# Designing a minibinder against a Methylomonas sulfurtransferase

This site on the sulfurtransferase from Methylomonas sp. LL1 posed a problem of mixed chemistry. Its largely helical surface set aromatic and aliphatic side chains among acids and lysines, so a binder had to cover greasy patches without stranding charges away from water.

Target sequence: MLMVDGVVLETSADGFLRDARQWDQKVAEELARSCGIELCPAHWEILLFIRDYYFQFQHLPNARMFASAIRKKLGEDKAGSRYLQKLFPDGPLKYACKLAGLPKPPTCL

Starting 68-residue minibinder: QPVPSQEEFSRLADAAAAQNPYYAGTFNMLKNLFRKAKSDEDKRQLGAILRRWYNIYVERERERAAQQ

All structures and binding effects described here were computed, and none was measured. Each mutant was built on, and compared with, the template, meaning the best design so far. Mutations were always in the binder, which faced the target with its second and third helices.

## 1. L30R, D42H, R60F

Binder L30 rested on target L48 and binder D42 on target P41, while binder R60 formed a salt bridge with target D52 and a hydrogen bond with target Q56. Together, the mutations were predicted to diminish binding sharply, and the template was kept. No reliable pose emerged. Burying arginine at a greasy contact was a plausible cause, though the three effects could not be separated.

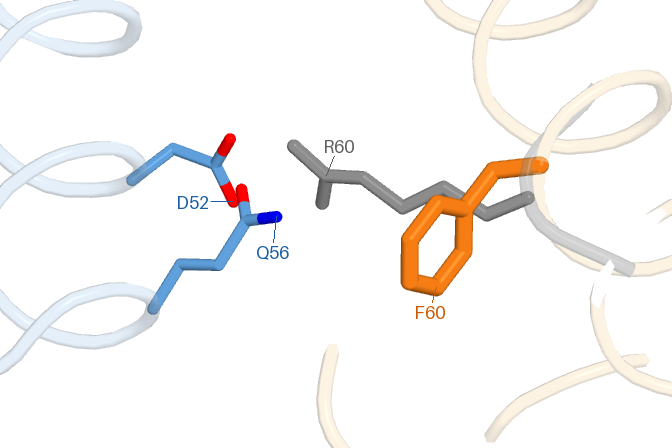
R60F near target D52 and Q56, with the mutant laid onto the template's pose, the old side chain gray, the new one orange and target residues blue. Throughout, dashed lines are the polar contacts of just the one model drawn; only those that persist from model to model count as bonds in the text.

## 2. L46F

On helix 3, binder L46 lay against target P41. Phenylalanine left predicted binding about the same and was not adopted. The ring retained that contact and reached target W44, suggesting room for extra bulk but little reward for it.

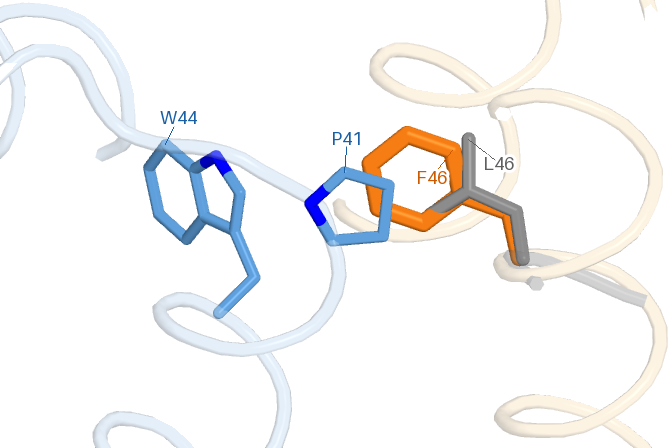
L46F beside target P41 and W44.

## 3. R52A

Binder R52 paired with target E45, hydrogen-bonded to the backbone of target K73 and L74, and leaned on the latter, close to the positive target K78. Predicted binding hardly moved, so the template stayed. Alanine made no lasting contact; perhaps repulsion and the cost of shedding water had offset arginine's bonds.

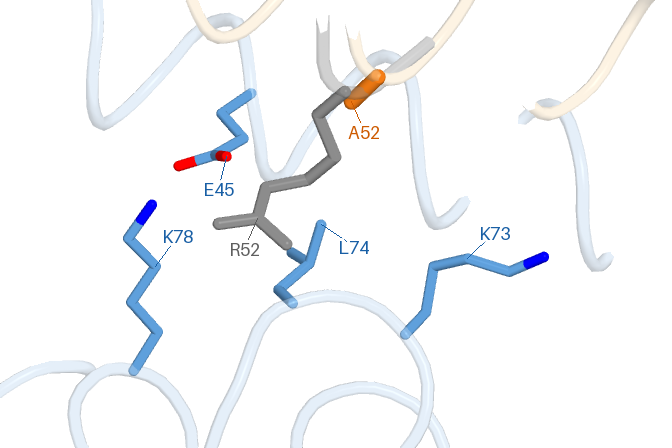
R52A with target E45, K73, L74 and K78.

## 4. W53Y

Binder W53, on helix 3, sat against target L48 and D52. Tyrosine was predicted to boost binding, and this mutant became the template.

Y53 nestled against target L48 and F49 and hydrogen-bonded to the backbone of target E45 and F49. The smaller, hydroxyl-tipped ring probably fitted this helix more closely. Elsewhere, binder Y22 gained contacts with target F55 and the backbone of target D52, binder I56 reached target K73, and binder R52 lost its backbone bond to target L74.

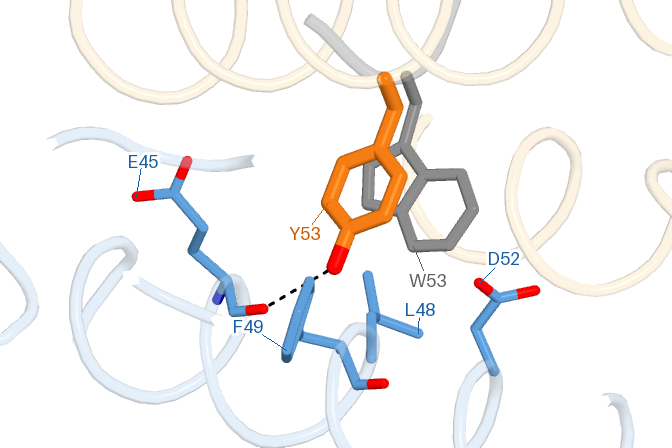
W53Y among target E45, L48, F49 and D52.

## 5. Y22F, K36Q, R60F

Binder Y22, on helix 2, touched target F55 and bonded to the backbone of target D52 and Q56. Binder K36 grazed target Q25, and binder R60 held target D52 and Q56. The combination was predicted to be neutral and was set aside.

F22 lay against target F55 and Q56, Q36 hydrogen-bonded to target Q25, and F60 only brushed target Q56. New contacts from binder Y23 and T26 to target D52 may have compensated for the lost salt bridge.

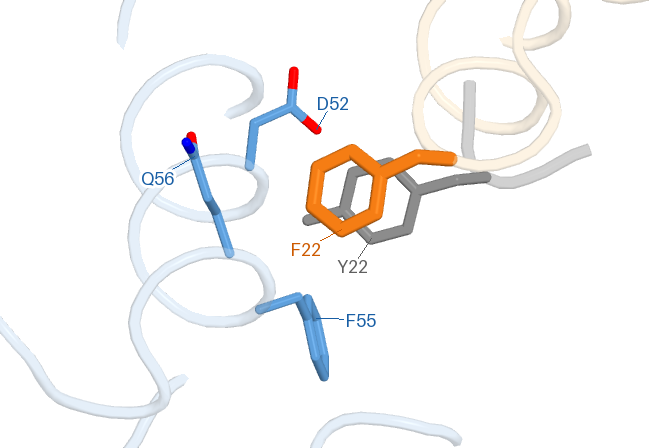
Y22F near target D52, F55 and Q56.

## 6. R52N, I56L, R60F

Along binder helix 3, R52 paired with target E45, I56 touched target K73, and R60 paired with target D52. No appreciable change in binding was predicted, and the template stood. L56 preserved the contact at its position, but N52 and F60 merely skimmed the surface. Binder Y23 and T26 again engaged target D52, possibly making up for the missing ion pairs.

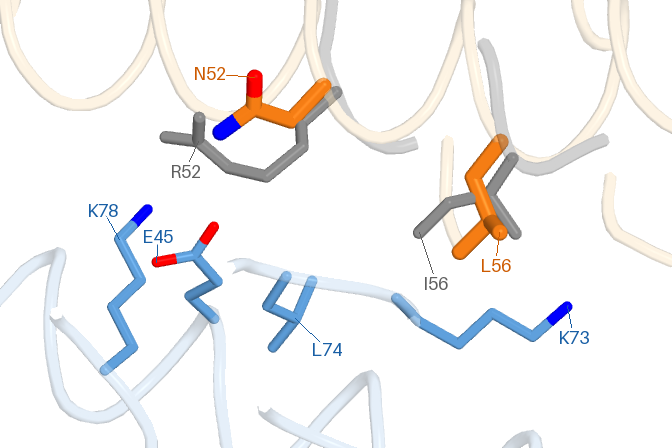
R52N and I56L with target E45, K73, L74 and K78.

## 7. T26N

Binder T26, on helix 2, lightly touched target L48. Asparagine was predicted to neither boost nor diminish binding and was not retained. Its contact was equally faint, which suggested that either small polar residue suited this position.

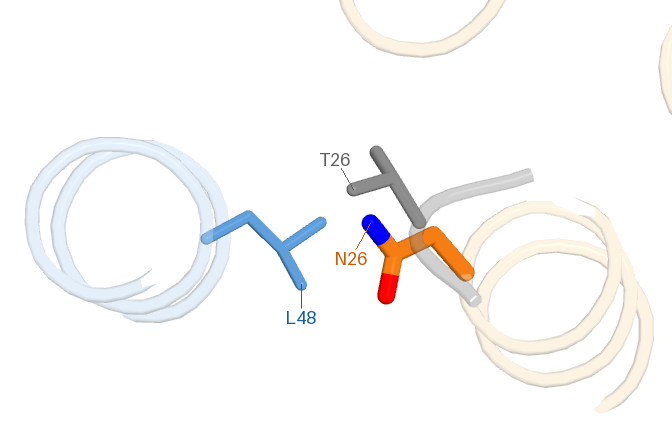
T26N beside target L48.

## 8. L30F, R52H, Y57R

Binder L30 contacted target L48, binder R52 engaged target E45 and L74, and binder Y57 lay against target D52 and hydrogen-bonded to it. These mutations were predicted to diminish binding greatly and were discarded.

The pose shifted, with F30 now against target W44 and neither H52 nor R57 in steady contact. Crowding at position 30 or loss of the tyrosine's bond could have been responsible, but neither was tested alone.

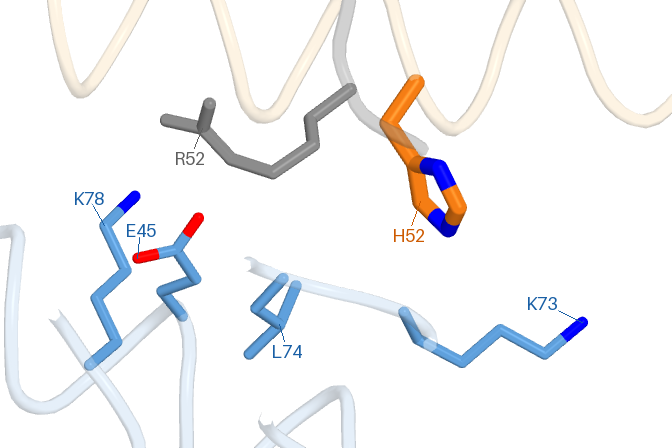
R52H with target E45, K73, L74 and K78.

## 9. K36E

Binder K36 scarcely reached target Q25. Reversing its charge made little difference to predicted binding, so lysine remained. E36 hydrogen-bonded to target Q25 but approached the negative target E29, and the two effects may have cancelled.

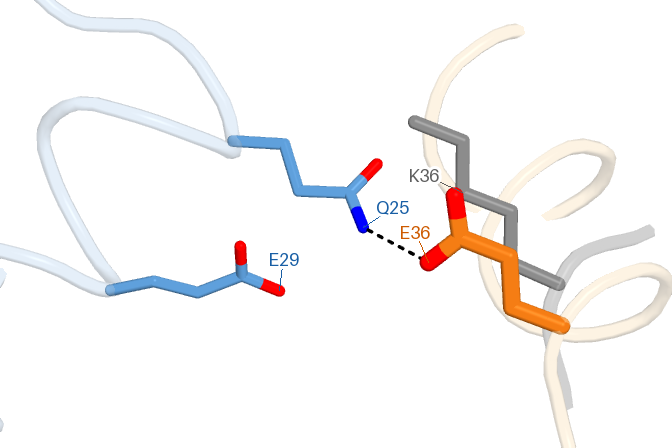
K36E near target Q25 and E29.

## 10. Y22R, D42E, R52E

Binder Y22 contacted target F55 and nearby backbone, binder D42 rested on target P41, and binder R52 paired with target E45. The mutant was predicted to bind about as well as the template, which stayed.

E42 still touched target P41, while R22 and E52 made glancing contacts. Binder R60 also lost its polar bonds, a loss perhaps balanced by binder Y23 and T26 engaging target D52.

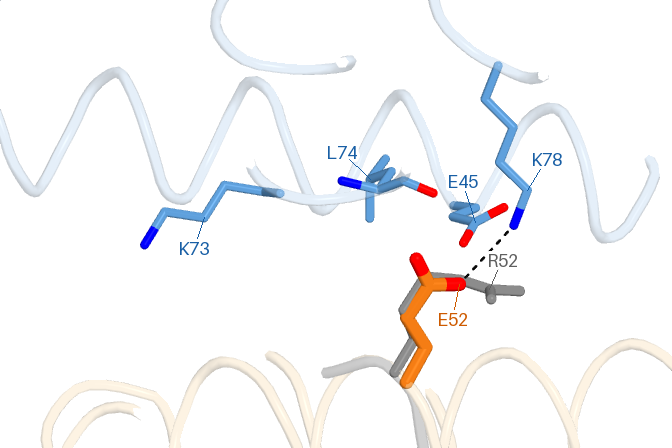
R52E with target E45, K73, L74 and K78.

## 11. Q45Y, Y57H, R60Y

Binder Q45 lay on target P41, while binder Y57 and R60 both bonded to target D52. The trio was predicted to diminish binding and was dropped.

Y45 added contact with target A42 and a hydrogen bond to target Y83, but H57 disengaged and Y60 simply rested on target Q56. Losing both bonding partners of target D52 may have outweighed the gains, even with binder Y23 and T26 stepping in, although no single mutation could be blamed.

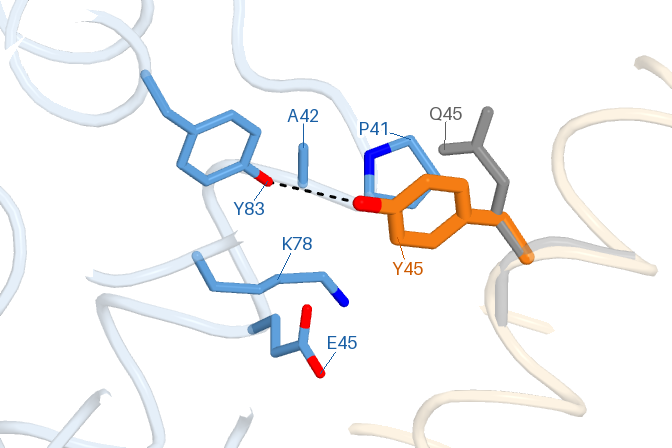
Q45Y among target P41, A42, E45, K78 and Y83.

## 12. Y53E

Binder Y53 sat against target L48 and F49 and bonded to the adjacent backbone. Glutamate was predicted to diminish binding, so tyrosine stayed. E53 traded those contacts for a salt bridge with target K73, and binder Y22 and Y57 lost their hydrogen bonds to target D52. An ion pair apparently could not replace a well-seated ring.

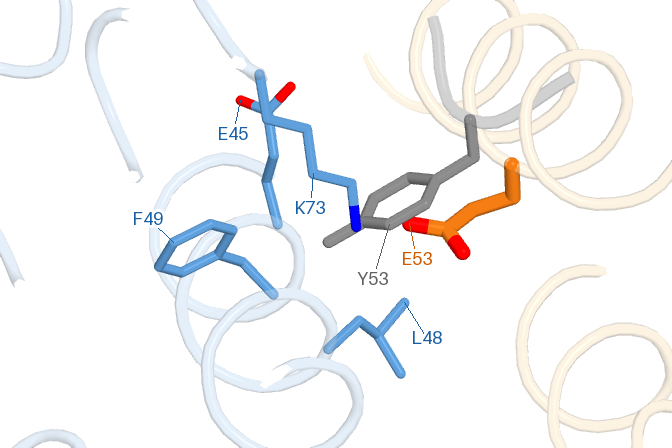
Y53E with target E45, L48, F49 and K73.

## 13. M29L, G47M, V58R

Binder M29, on helix 2, spread across target W23, D24, Q25, W44 and L48; binder G47 and V58, on helix 3, had no stable target contact. The combination was predicted to boost binding, and all three mutations entered the template.

L29 touched target W23, Q25 and W44, while M47 and R58 remained uninvolved, so the contacts did not explain the gain. Leucine may have fitted more snugly, or replacing glycine may have steadied the helix, but no mutant isolated these effects.

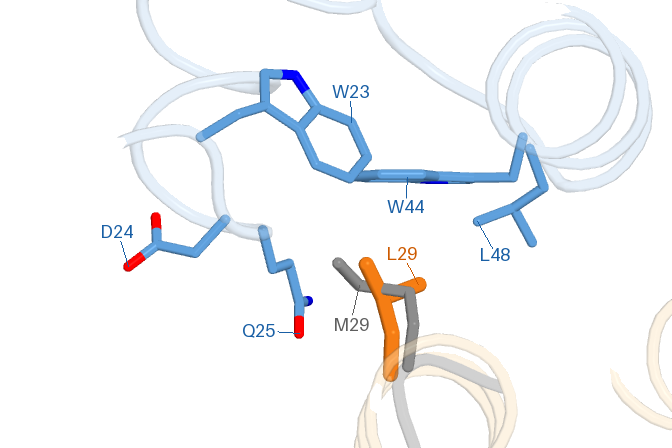
M29L among target W23, D24, Q25, W44 and L48.

## 14. T26N, K36E, R60L

In the new template, binder T26 rested on target L48, binder K36 had no steady partner, and binder R60 bonded to target D52 and Q56. Predicted binding held level, and the mutations were not carried forward. N26 added a hydrogen bond to target D52, and E36 bonded to target Q25 near target E29. These bonds perhaps compensated for L60, which only grazed target K73.

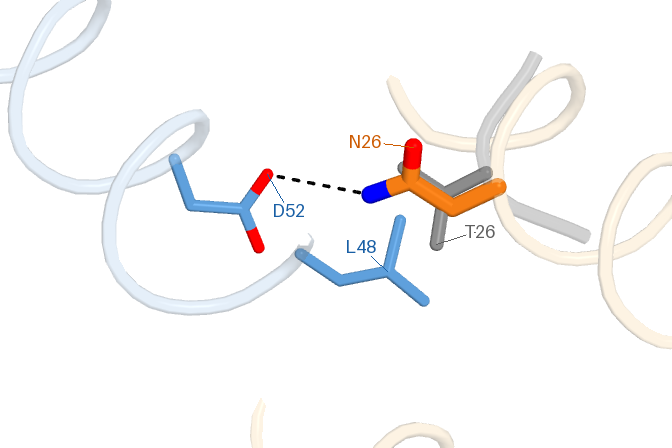
T26N near target L48 and D52.

## 15. L33D

Binder L33, on helix 2, lay against target Q25 and W44. Aspartate was predicted to diminish binding severely and was rejected. The mutant could not be placed with confidence. A short, charged side chain beside the tryptophan would probably sacrifice hydrophobic packing while being poorly hydrated.

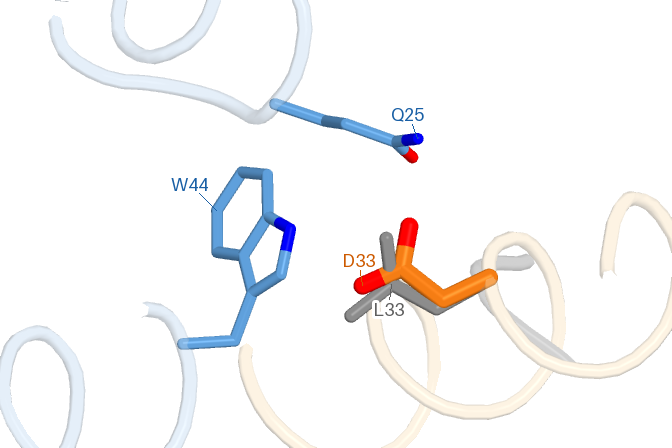
L33D, laid onto the template's pose, beside target Q25 and W44.

## 16. K36E

Binder K36 made no persistent target contact in this template. Glutamate left predicted binding essentially unchanged and was not kept. As before, its hydrogen bond to target Q25 may have been offset by repulsion from target E29.

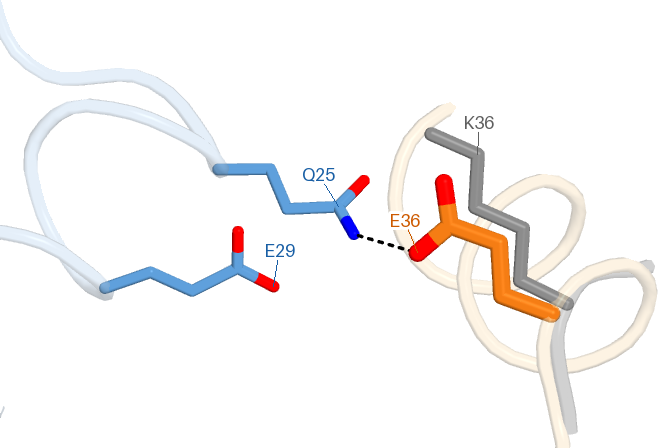
K36E with target Q25 and E29.

## The final design and what the predictions favored

The best design was mutant 13, which carried M29L, G47M, W53Y and V58R. It was predicted to bind better than the starting design, with a confidently modelled interface.

Final sequence: QPVPSQEEFSRLADAAAAQNPYYAGTFNLLKNLFRKAKSDEDKRQLMAILRRYYNIYRERERERAAQQ

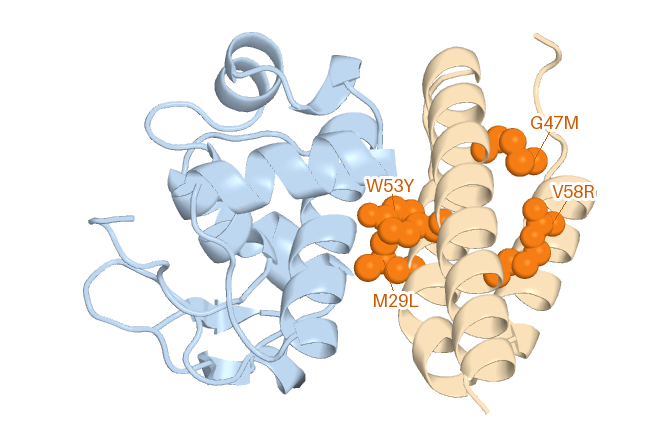
The final complex, with the target pale blue, the binder pale orange and side chains that differ from the start as orange spheres.

The predictions favored an aliphatic face on binder helix 2, with L29, L30 and L33 covering target W23, Q25, W44 and L48. On binder helix 3, D42, Q45, L46 and I49 surrounded target P41. Tyrosine was preferred to tryptophan or glutamate at binder position 53, where it combined packing with backbone hydrogen bonds. Binder Y57 supplied a hydrogen bond to target D52 and appeared worth preserving, though it was only replaced alongside other residues. Likewise, binder L29, M47 and R58 were supported only as a set.

Binder positions 22, 26, 36, 52 and 60 tolerated substitution in at least some combinations, and salt bridges seemed largely dispensable. The predictions argued against acids at binder positions 33 and 53 and, less directly, against charge or bulk at 30. Overall, they favored leucines over the target's greasy patch and tyrosines where that patch met polar groups.